Reshaping a nanobody against RadC

The starting design is a nanobody that lies against the DNA repair protein RadC from Sphingomonas, making contact mainly through its second binding loop, CDR2. All structures and binding outcomes here are computed rather than measured.

Target sequence: MDYLTFDLRSETNETFRSLYLNARHELLAQDTTAKGTIDAAPFLPREIIGRALEIGATAIIVAHNHPSGDPSPSARDLECTRLLARLCHDLDISFLDHVIVGRGSFVSLRREGALE

Starting binder: EVQLQASGGGLVQAGGSLRLSCAASRSIFLALEAGWYRQAPGKQRELVASIISNVLIYYPDSVKGRFAISRDNAENTVYLQMNSLKPEDTAVYYCNTLSRSDEDFWGQGTQVTVSS

The two are predicted to dock like this:
């Protein structure tokens, strides 16, 4: 089983990663976007869904860091996550988790019950 | 119904290595998360390593580069390879899984003691 170790802790800007998986949860592709380097918002559910459909992904994980080191989700994090989860559900794509990485811990929004 | 059995702890000198195992009673390691936590006397339980959705691995800074989590799906087992052990790593180590139905399962702990 191949794993990606990711470490968003060292990023000075908020950095987002989208992982696109097949039904066996094997990685098909990943995208990385750093907030604040371009005018476009890096975590847009419509763009993530569009990319998943292009690839033929049936499962998605998203992750990002908080440069402050506090992995607590913001209101925007929760809003965007719920929209993405709903879109995935309607399109039969498994939205597996949204992970927020802090300095010494992470928050799994699925584990927190925030994906529904 | 799902049982997790952590084993492999023991007494080791500083700088030494141990490998912990967490066996599940059935195939729940196709689940969303599998991880290792530790708790020293008088301290809160803390995350040591996590595999998220089969593809992402996270380590806190305190163990990054020294510990490695892995999984063997054929044996329904998650491992924690601990190298360059320090007295500060002394704790009871627990394994944990989060199922696709959001059920949270914990194993019994295994004691790791690192002598100076």

Numbering is sequential along each chain and follows no antibody scheme. Binder Val55 and Ile57 form backbone hydrogen bonds with target Leu4, while binder Leu47, Ser50, Ile52 and Tyr58 gather around target Phe106. Acidic binder residues pair with target Arg9, Arg110 and Arg111. Each step mutates the running best, initially this binder, and only improvements are carried forward.

Q: Is the variant with serine 53 to proline and leucine 56 to aspartate a predicted improvement or a regression?

A: A regression. The original residues touch target Phe6, Leu19, Ile61 and Leu96. A charged aspartate plausibly suits this oily patch poorly, but the variant cannot be placed reliably, and proline may share the blame.

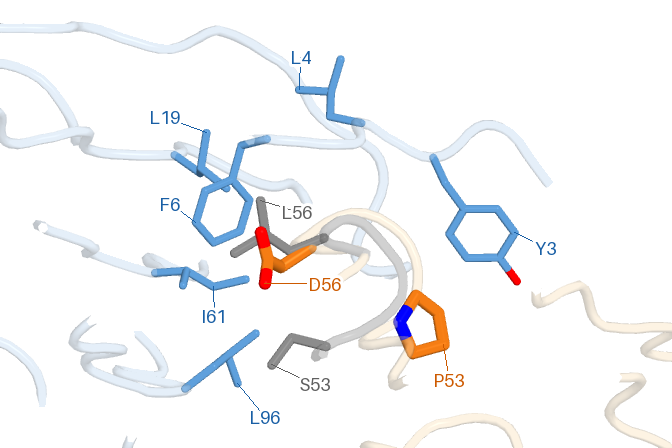
Leucine 56 to aspartate and serine 53 to proline, laid onto the earlier pose, with old side chains gray, new ones orange and target residues, including Phe6 and Ile61, blue. Each close-up shows one of several predicted models, with close polar atoms joined by dashes; the description keeps to bonds found in a majority of the models.

Q: Do isoleucine 51 to valine and asparagine 54 to phenylalanine strengthen or weaken the modelled complex?

A: They weaken it. Binder Ile51 rests on target Tyr3, which Asn54 only grazes. The mutations shorten one side chain and add bulk nearby, but the new pose is too uncertain to show which matters.

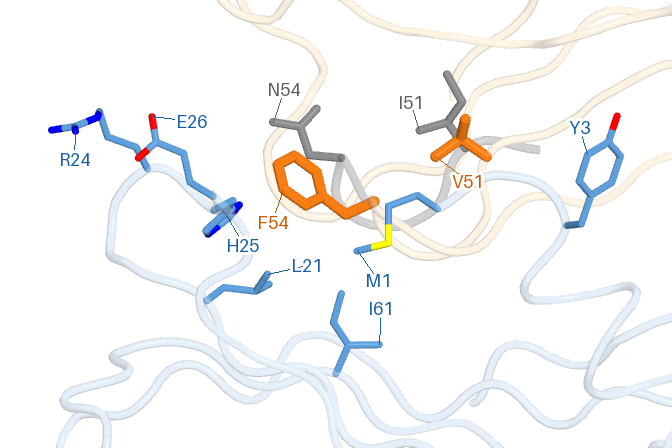
Asparagine 54 to phenylalanine and isoleucine 51 to valine, near target Tyr3 and His25.

Q: Should leucine 32 to glutamine, isoleucine 52 to methionine, asparagine 54 to glycine and aspartate 102 to tryptophan improve binding, or are they a liability?

A: They are a large predicted liability. Binder Leu32 and Asp102 normally engage target Arg110, and Ile52 covers target Val99 and Phe106. Tryptophan cannot keep the aspartate's salt bridge, though no dependable pose shows the cause.

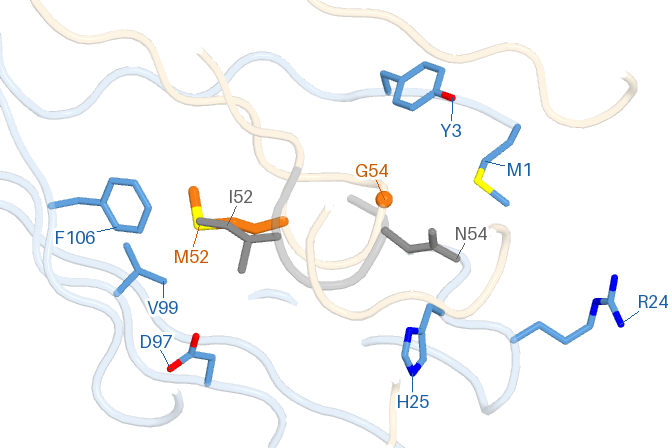
Isoleucine 52 to methionine and asparagine 54 to glycine, with target Tyr3, Val99 and Phe106.

Q: Should the tyrosine 58 to isoleucine variant bind worse than the running best?

A: No, it is predicted to bind better and becomes the running best. Tyrosine spans target Arg9, Val101, Ser105 and Phe106, hydrogen bonding to the Ser105 backbone. Isoleucine settles on target Val99 and Phe106, which binder Ile52 releases, while binder Pro60 reaches target Gly104. A compact, branched side chain seems to fit this hydrophobic surface better, even without the hydrogen bond.

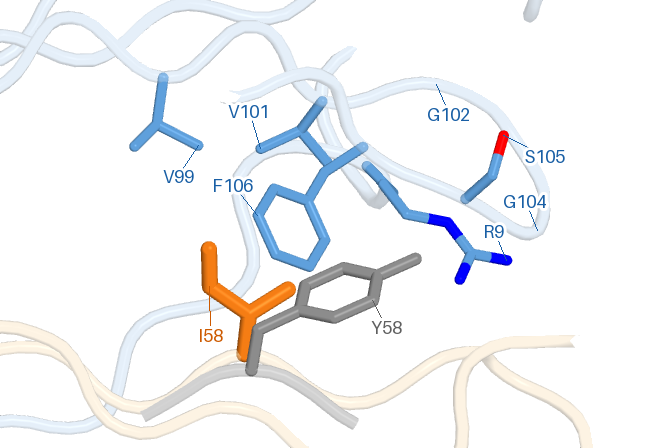
Tyrosine 58 to isoleucine, beside target Val99, Val101 and Phe106.

Q: If the running best acquires valine 55 to methionine, asparagine 96 to tryptophan, arginine 100 to leucine and aspartate 102 to tryptophan, which way does predicted binding move?

A: Sharply downward. The tryptophans replace a hydrogen bond partner of target Arg111 and a salt bridge partner of Arg110, and methionine lengthens the side chain against target Leu21. With no trustworthy pose, these effects cannot be separated.

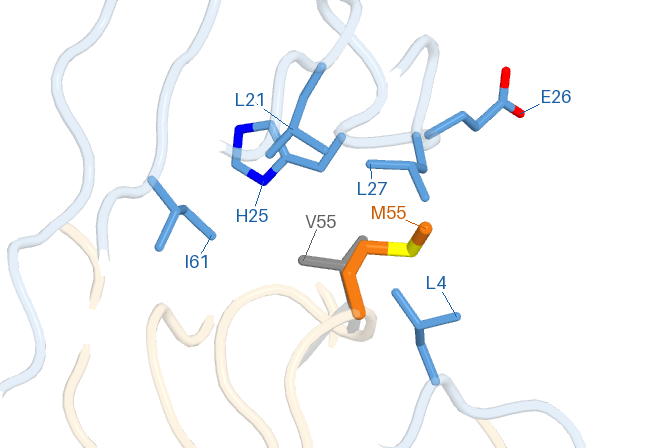
Valine 55 to methionine, near target Leu4 and Leu21.

Q: Is combining serine 50 to aspartate, serine 53 to arginine, leucine 56 to methionine and threonine 97 to isoleucine an improvement or a regression?

A: A large computed regression. Beforehand, binder Ser50 meets target Phe106, Ser53 hydrogen bonds to target His25, and Leu56 touches target Phe6. New charges may be costly to bury here, although the variant's placement is unresolved.

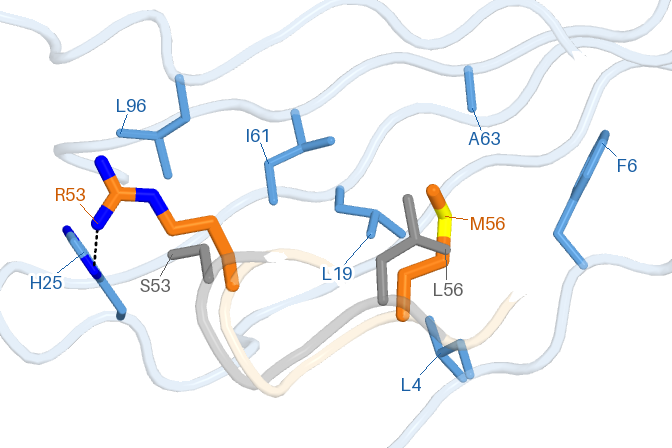
Leucine 56 to methionine and serine 53 to arginine, with target Phe6 and His25.

Q: Do leucine 98 to phenylalanine and arginine 100 to leucine strengthen or weaken the modelled complex?

A: They strengthen it, and both are kept. Binder Leu98 touches target Arg110 and Arg111, whereas phenylalanine lies against Arg111 alone. Binder Arg100 merely brushes target His25, but leucine's backbone hydrogen bonds to target Arg110. Offering these arginines a flat ring and removing a nearby positive charge could both help.

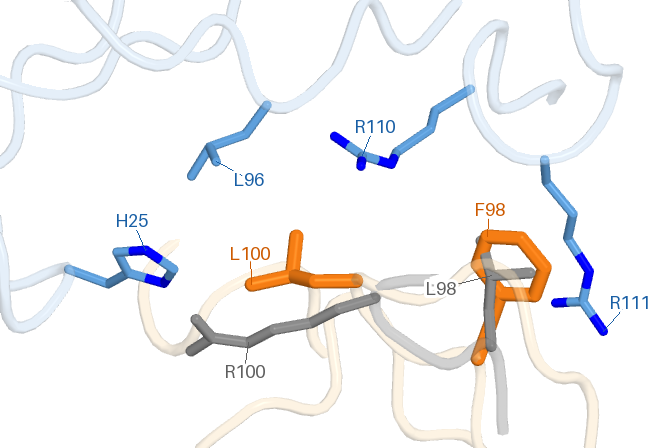
Arginine 100 to leucine and leucine 98 to phenylalanine, beside target Arg110 and Arg111.

Q: Does phenylalanine 98 to tyrosine improve predicted binding, or is it a liability?

A: Neither; it is about neutral, so phenylalanine stays. Tyrosine keeps the contact with target Arg111 and adds Arg110, suggesting that the ring matters more than the hydroxyl.

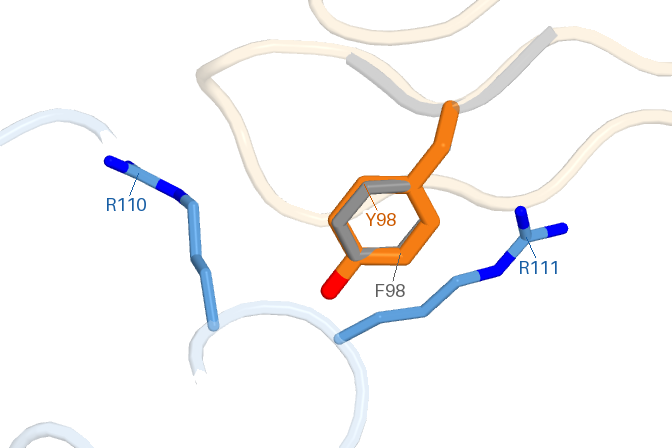
Phenylalanine 98 to tyrosine, with target Arg110 and Arg111.

Q: Should the variant with isoleucine 57 to glutamine and phenylalanine 98 to threonine bind worse than the running best?

A: Yes, it is expected to bind far worse. Glutamine preserves the backbone bonds to target Leu4 and Phe6, while threonine trades ring packing on target Arg111 for a hydrogen bond. That may be a poor exchange, and binder Ile52 also leaves target Phe106.

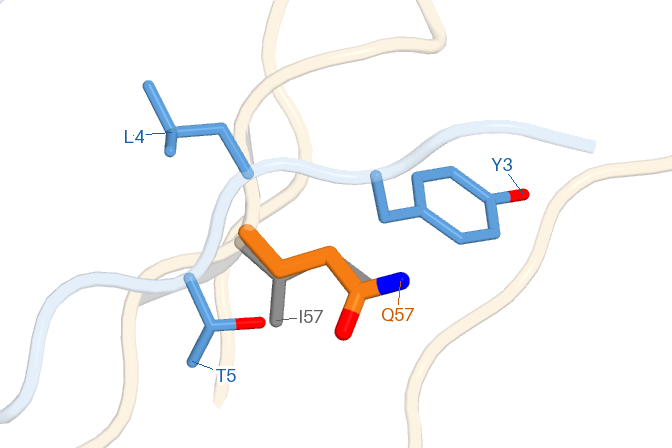
Isoleucine 57 to glutamine, along target Tyr3, Leu4 and Thr5.

Q: If the running best acquires asparagine 96 to glycine, which way does predicted binding move?

A: Steeply downward. Glycine cannot supply asparagine's hydrogen bond to target Arg111, and binder Glu33 loses its bond to target Ser108. Since this mutation comes alone, it suggests that the asparagine helps organize this polar region.

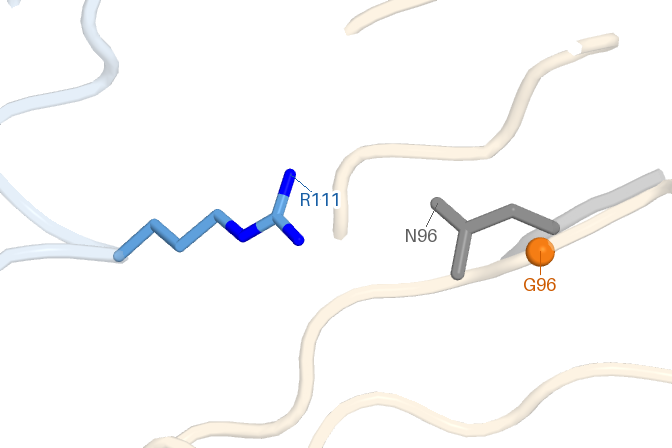
Asparagine 96 to glycine, beside target Arg111.

Q: Is pairing isoleucine 51 to phenylalanine with phenylalanine 98 to glutamine an improvement or a regression?

A: A large predicted regression. Binder position 51 still touches target Tyr3, but glutamine gives up the packing on target Arg111 and only skims Arg110. The binder shifts, and its Leu47 leaves target Phe106.

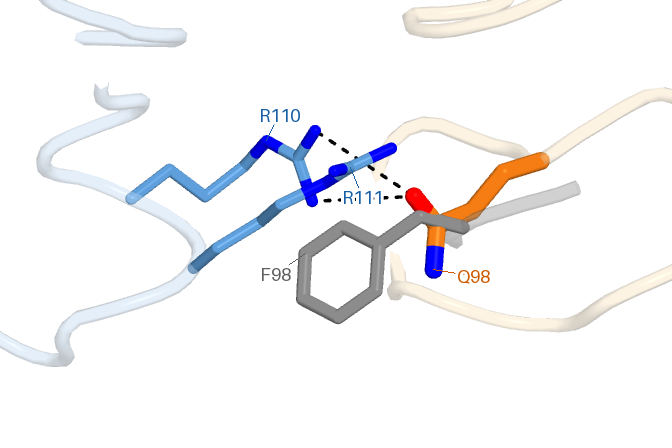
Phenylalanine 98 to glutamine, near target Arg110 and Arg111.

Q: Do tyrosine 59 to arginine and phenylalanine 98 to tyrosine strengthen or weaken the modelled complex?

A: They do neither appreciably and are not kept. Either residue at binder position 59 makes only glancing contact around target Thr5, and position 98 still presents a ring to target Arg111.

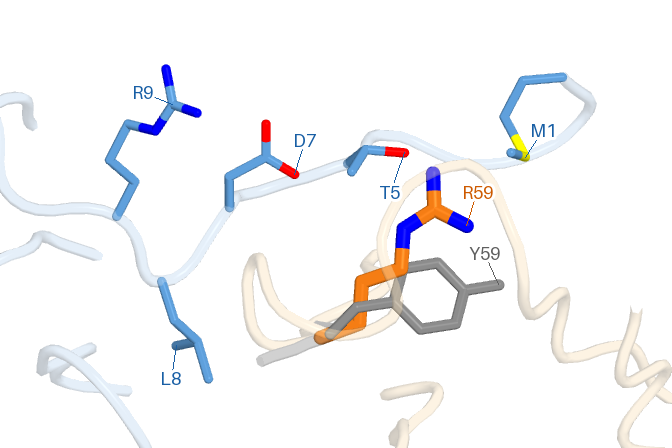
Tyrosine 59 to arginine, near target Thr5, Asp7 and Arg9.

Q: Do isoleucine 52 to valine and leucine 56 to phenylalanine improve predicted binding, or are they a liability?

A: They are a liability. Valine retains target Val99 and Phe106, but binder position 56 moves from target Phe6 to Leu19 and Ala63. Binder Ile57 loses its backbone bond to target Phe6, perhaps because the neighboring ring disturbs the pairing.

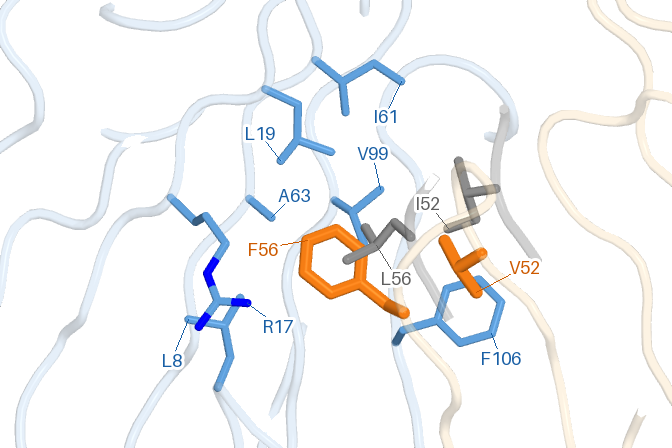
Leucine 56 to phenylalanine and isoleucine 52 to valine, with target Leu19, Ala63 and Phe106.

Q: Should the variant with leucine 32 to histidine, asparagine 54 to glycine, serine 99 to threonine and aspartate 102 to glycine bind worse than the running best?

A: No, it is predicted to bind better, and all four carry forward. Histidine keeps leucine's contacts with target Asp97 and Arg110, adds target Leu96 and hydrogen bonds to Asp97. Binder positions 54 and 99 remain peripheral, and Gly102 forfeits the salt bridge to target Arg110. Histidine is a plausible contributor, but no variant isolates it.

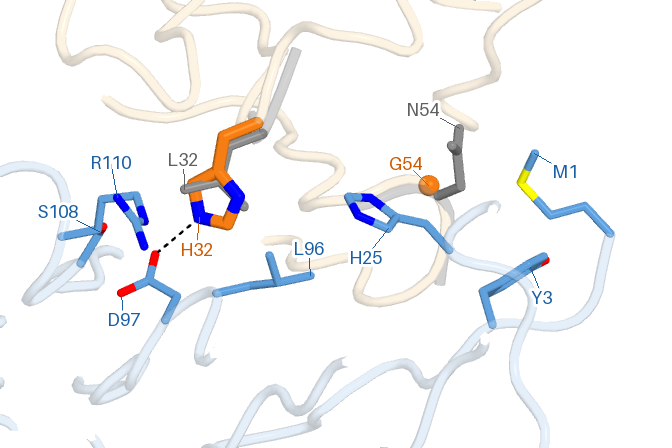
Leucine 32 to histidine and asparagine 54 to glycine, with target Tyr3, Asp97 and Arg110.

Q: If the running best acquires phenylalanine 98 to isoleucine, which way does predicted binding move?

A: Downward. Phenylalanine now touches target Arg110 and Arg111, while isoleucine reaches only Arg111, which loses its bonds to binder Asn96 and Asp104. A ring may hold that arginine in place better than a branched chain does.

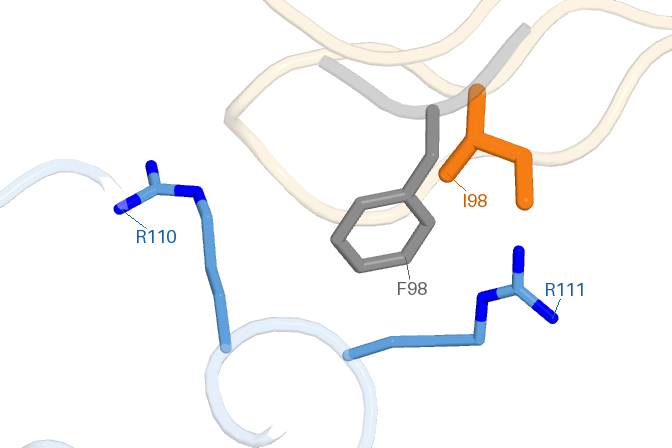
Phenylalanine 98 to isoleucine, beside target Arg110 and Arg111.

Q: Is combining histidine 32 to methionine, valine 55 to leucine, isoleucine 57 to asparagine and phenylalanine 98 to aspartate an improvement or a regression?

A: A large computed regression. Aspartate gains salt bridges to target Arg110 and Arg111, but the hydrogen bond to target Asp97 and both backbone bonds to target Leu4 disappear. Matching charges apparently cannot offset the combined losses.

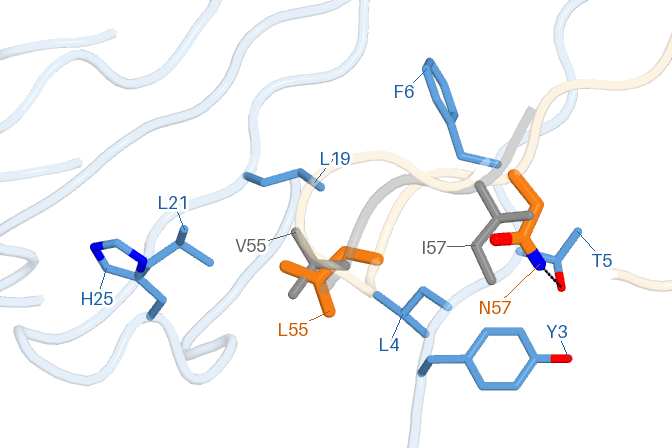
Valine 55 to leucine and isoleucine 57 to asparagine, near target Leu4, Thr5 and Leu21.

Q: Do isoleucine 57 to valine and isoleucine 58 to tyrosine strengthen or weaken the modelled complex?

A: They weaken it. Valine maintains the backbone pairing, while tyrosine regains target Arg9 and Ser105 but lacks isoleucine's contact with target Val101. The contacts offer no clear explanation, though the result agrees with the earlier preference for binder Ile58.

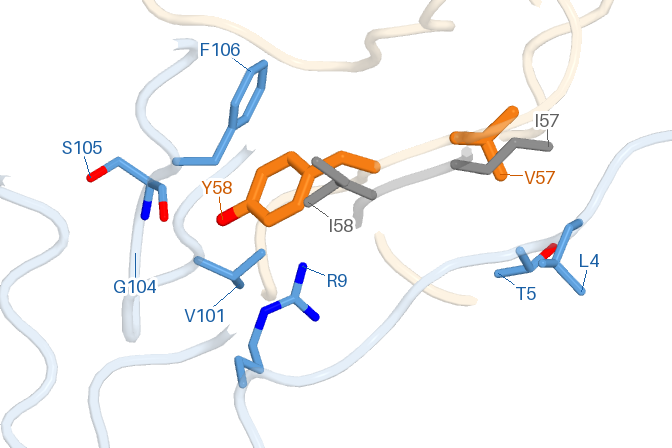
Isoleucine 58 to tyrosine and isoleucine 57 to valine, with target Leu4, Val101 and Phe106.

Q: Should isoleucine 51 to tyrosine, isoleucine 52 to phenylalanine, leucine 56 to serine and asparagine 96 to aspartate improve binding, or are they a liability?

A: They are a severe predicted liability. The binder docks differently, with position 56 leaving target Leu4 and Val99 for the region around target Asp7. Phenylalanine still covers target Phe106, and aspartate forms a salt bridge with target Arg111. Losing the hydrophobic leucine is one possible cause.

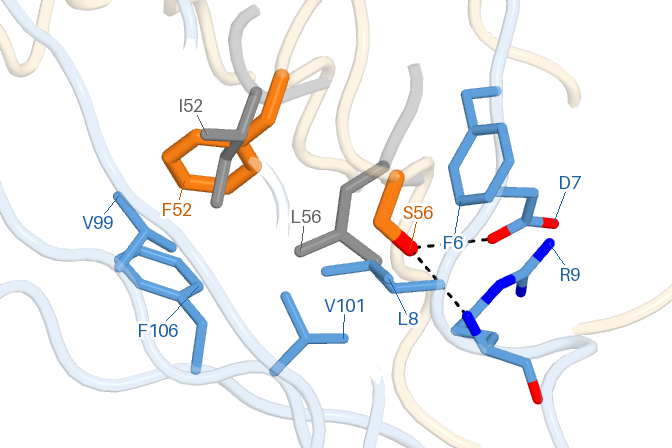
Leucine 56 to serine and isoleucine 52 to phenylalanine, with the old binder laid onto the new pose near target Asp7 and Phe106.

Q: Should the isoleucine 57 to threonine variant bind worse than the running best?

A: No, predicted binding is about the same, and isoleucine stays. Threonine, similarly branched, keeps the packing on target Tyr3 and the backbone bond to target Leu4. Added hydrogen bonds to target Thr5 and Phe6 bring no evident benefit.

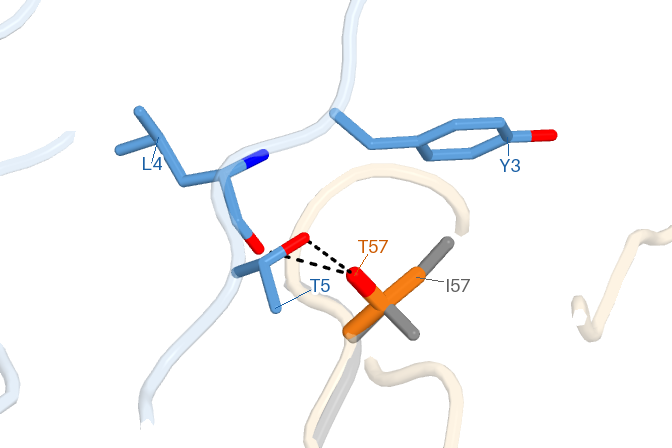
Isoleucine 57 to threonine, along target Tyr3, Leu4 and Thr5.

The overall best design carries His32, Gly54, Ile58, Phe98, Thr99, Leu100 and Gly102. It is predicted to bind far better than the start, with moderate confidence in its interface.

Final binder: EVQLQASGGGLVQAGGSLRLSCAASRSIFLAHEAGWYRQAPGKQRELVASIISGVLIIYPDSVKGRFAISRDNAENTVYLQMNSLKPEDTAVYYCNTFTLSGEDFWGQGTQVTVSS

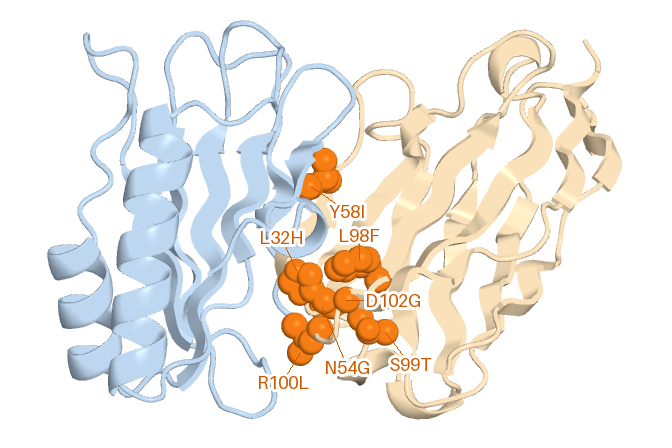
The final complex, with the target pale blue, the binder pale orange and side chains that differ from the start as orange spheres.

The predictions favor a binder that pairs the backbone at positions 55 and 57 with target Leu4 and covers target Val99, Val101 and Phe106 with aliphatic side chains at 52, 56 and 58. Around target Arg110 and Arg111, they favor an aromatic ring at binder position 98 and asparagine at 96, alongside the acidic Glu33 and Asp104. Binder His32 against target Asp97 and binder Leu100 against target Arg110 also look useful, though each is supported only in combination. The predictions argue against removing the ring at binder position 98 or the side chain at 96 and, more tentatively, against new charges at 50, 53 or 56 and bulky rings at 56 or 58.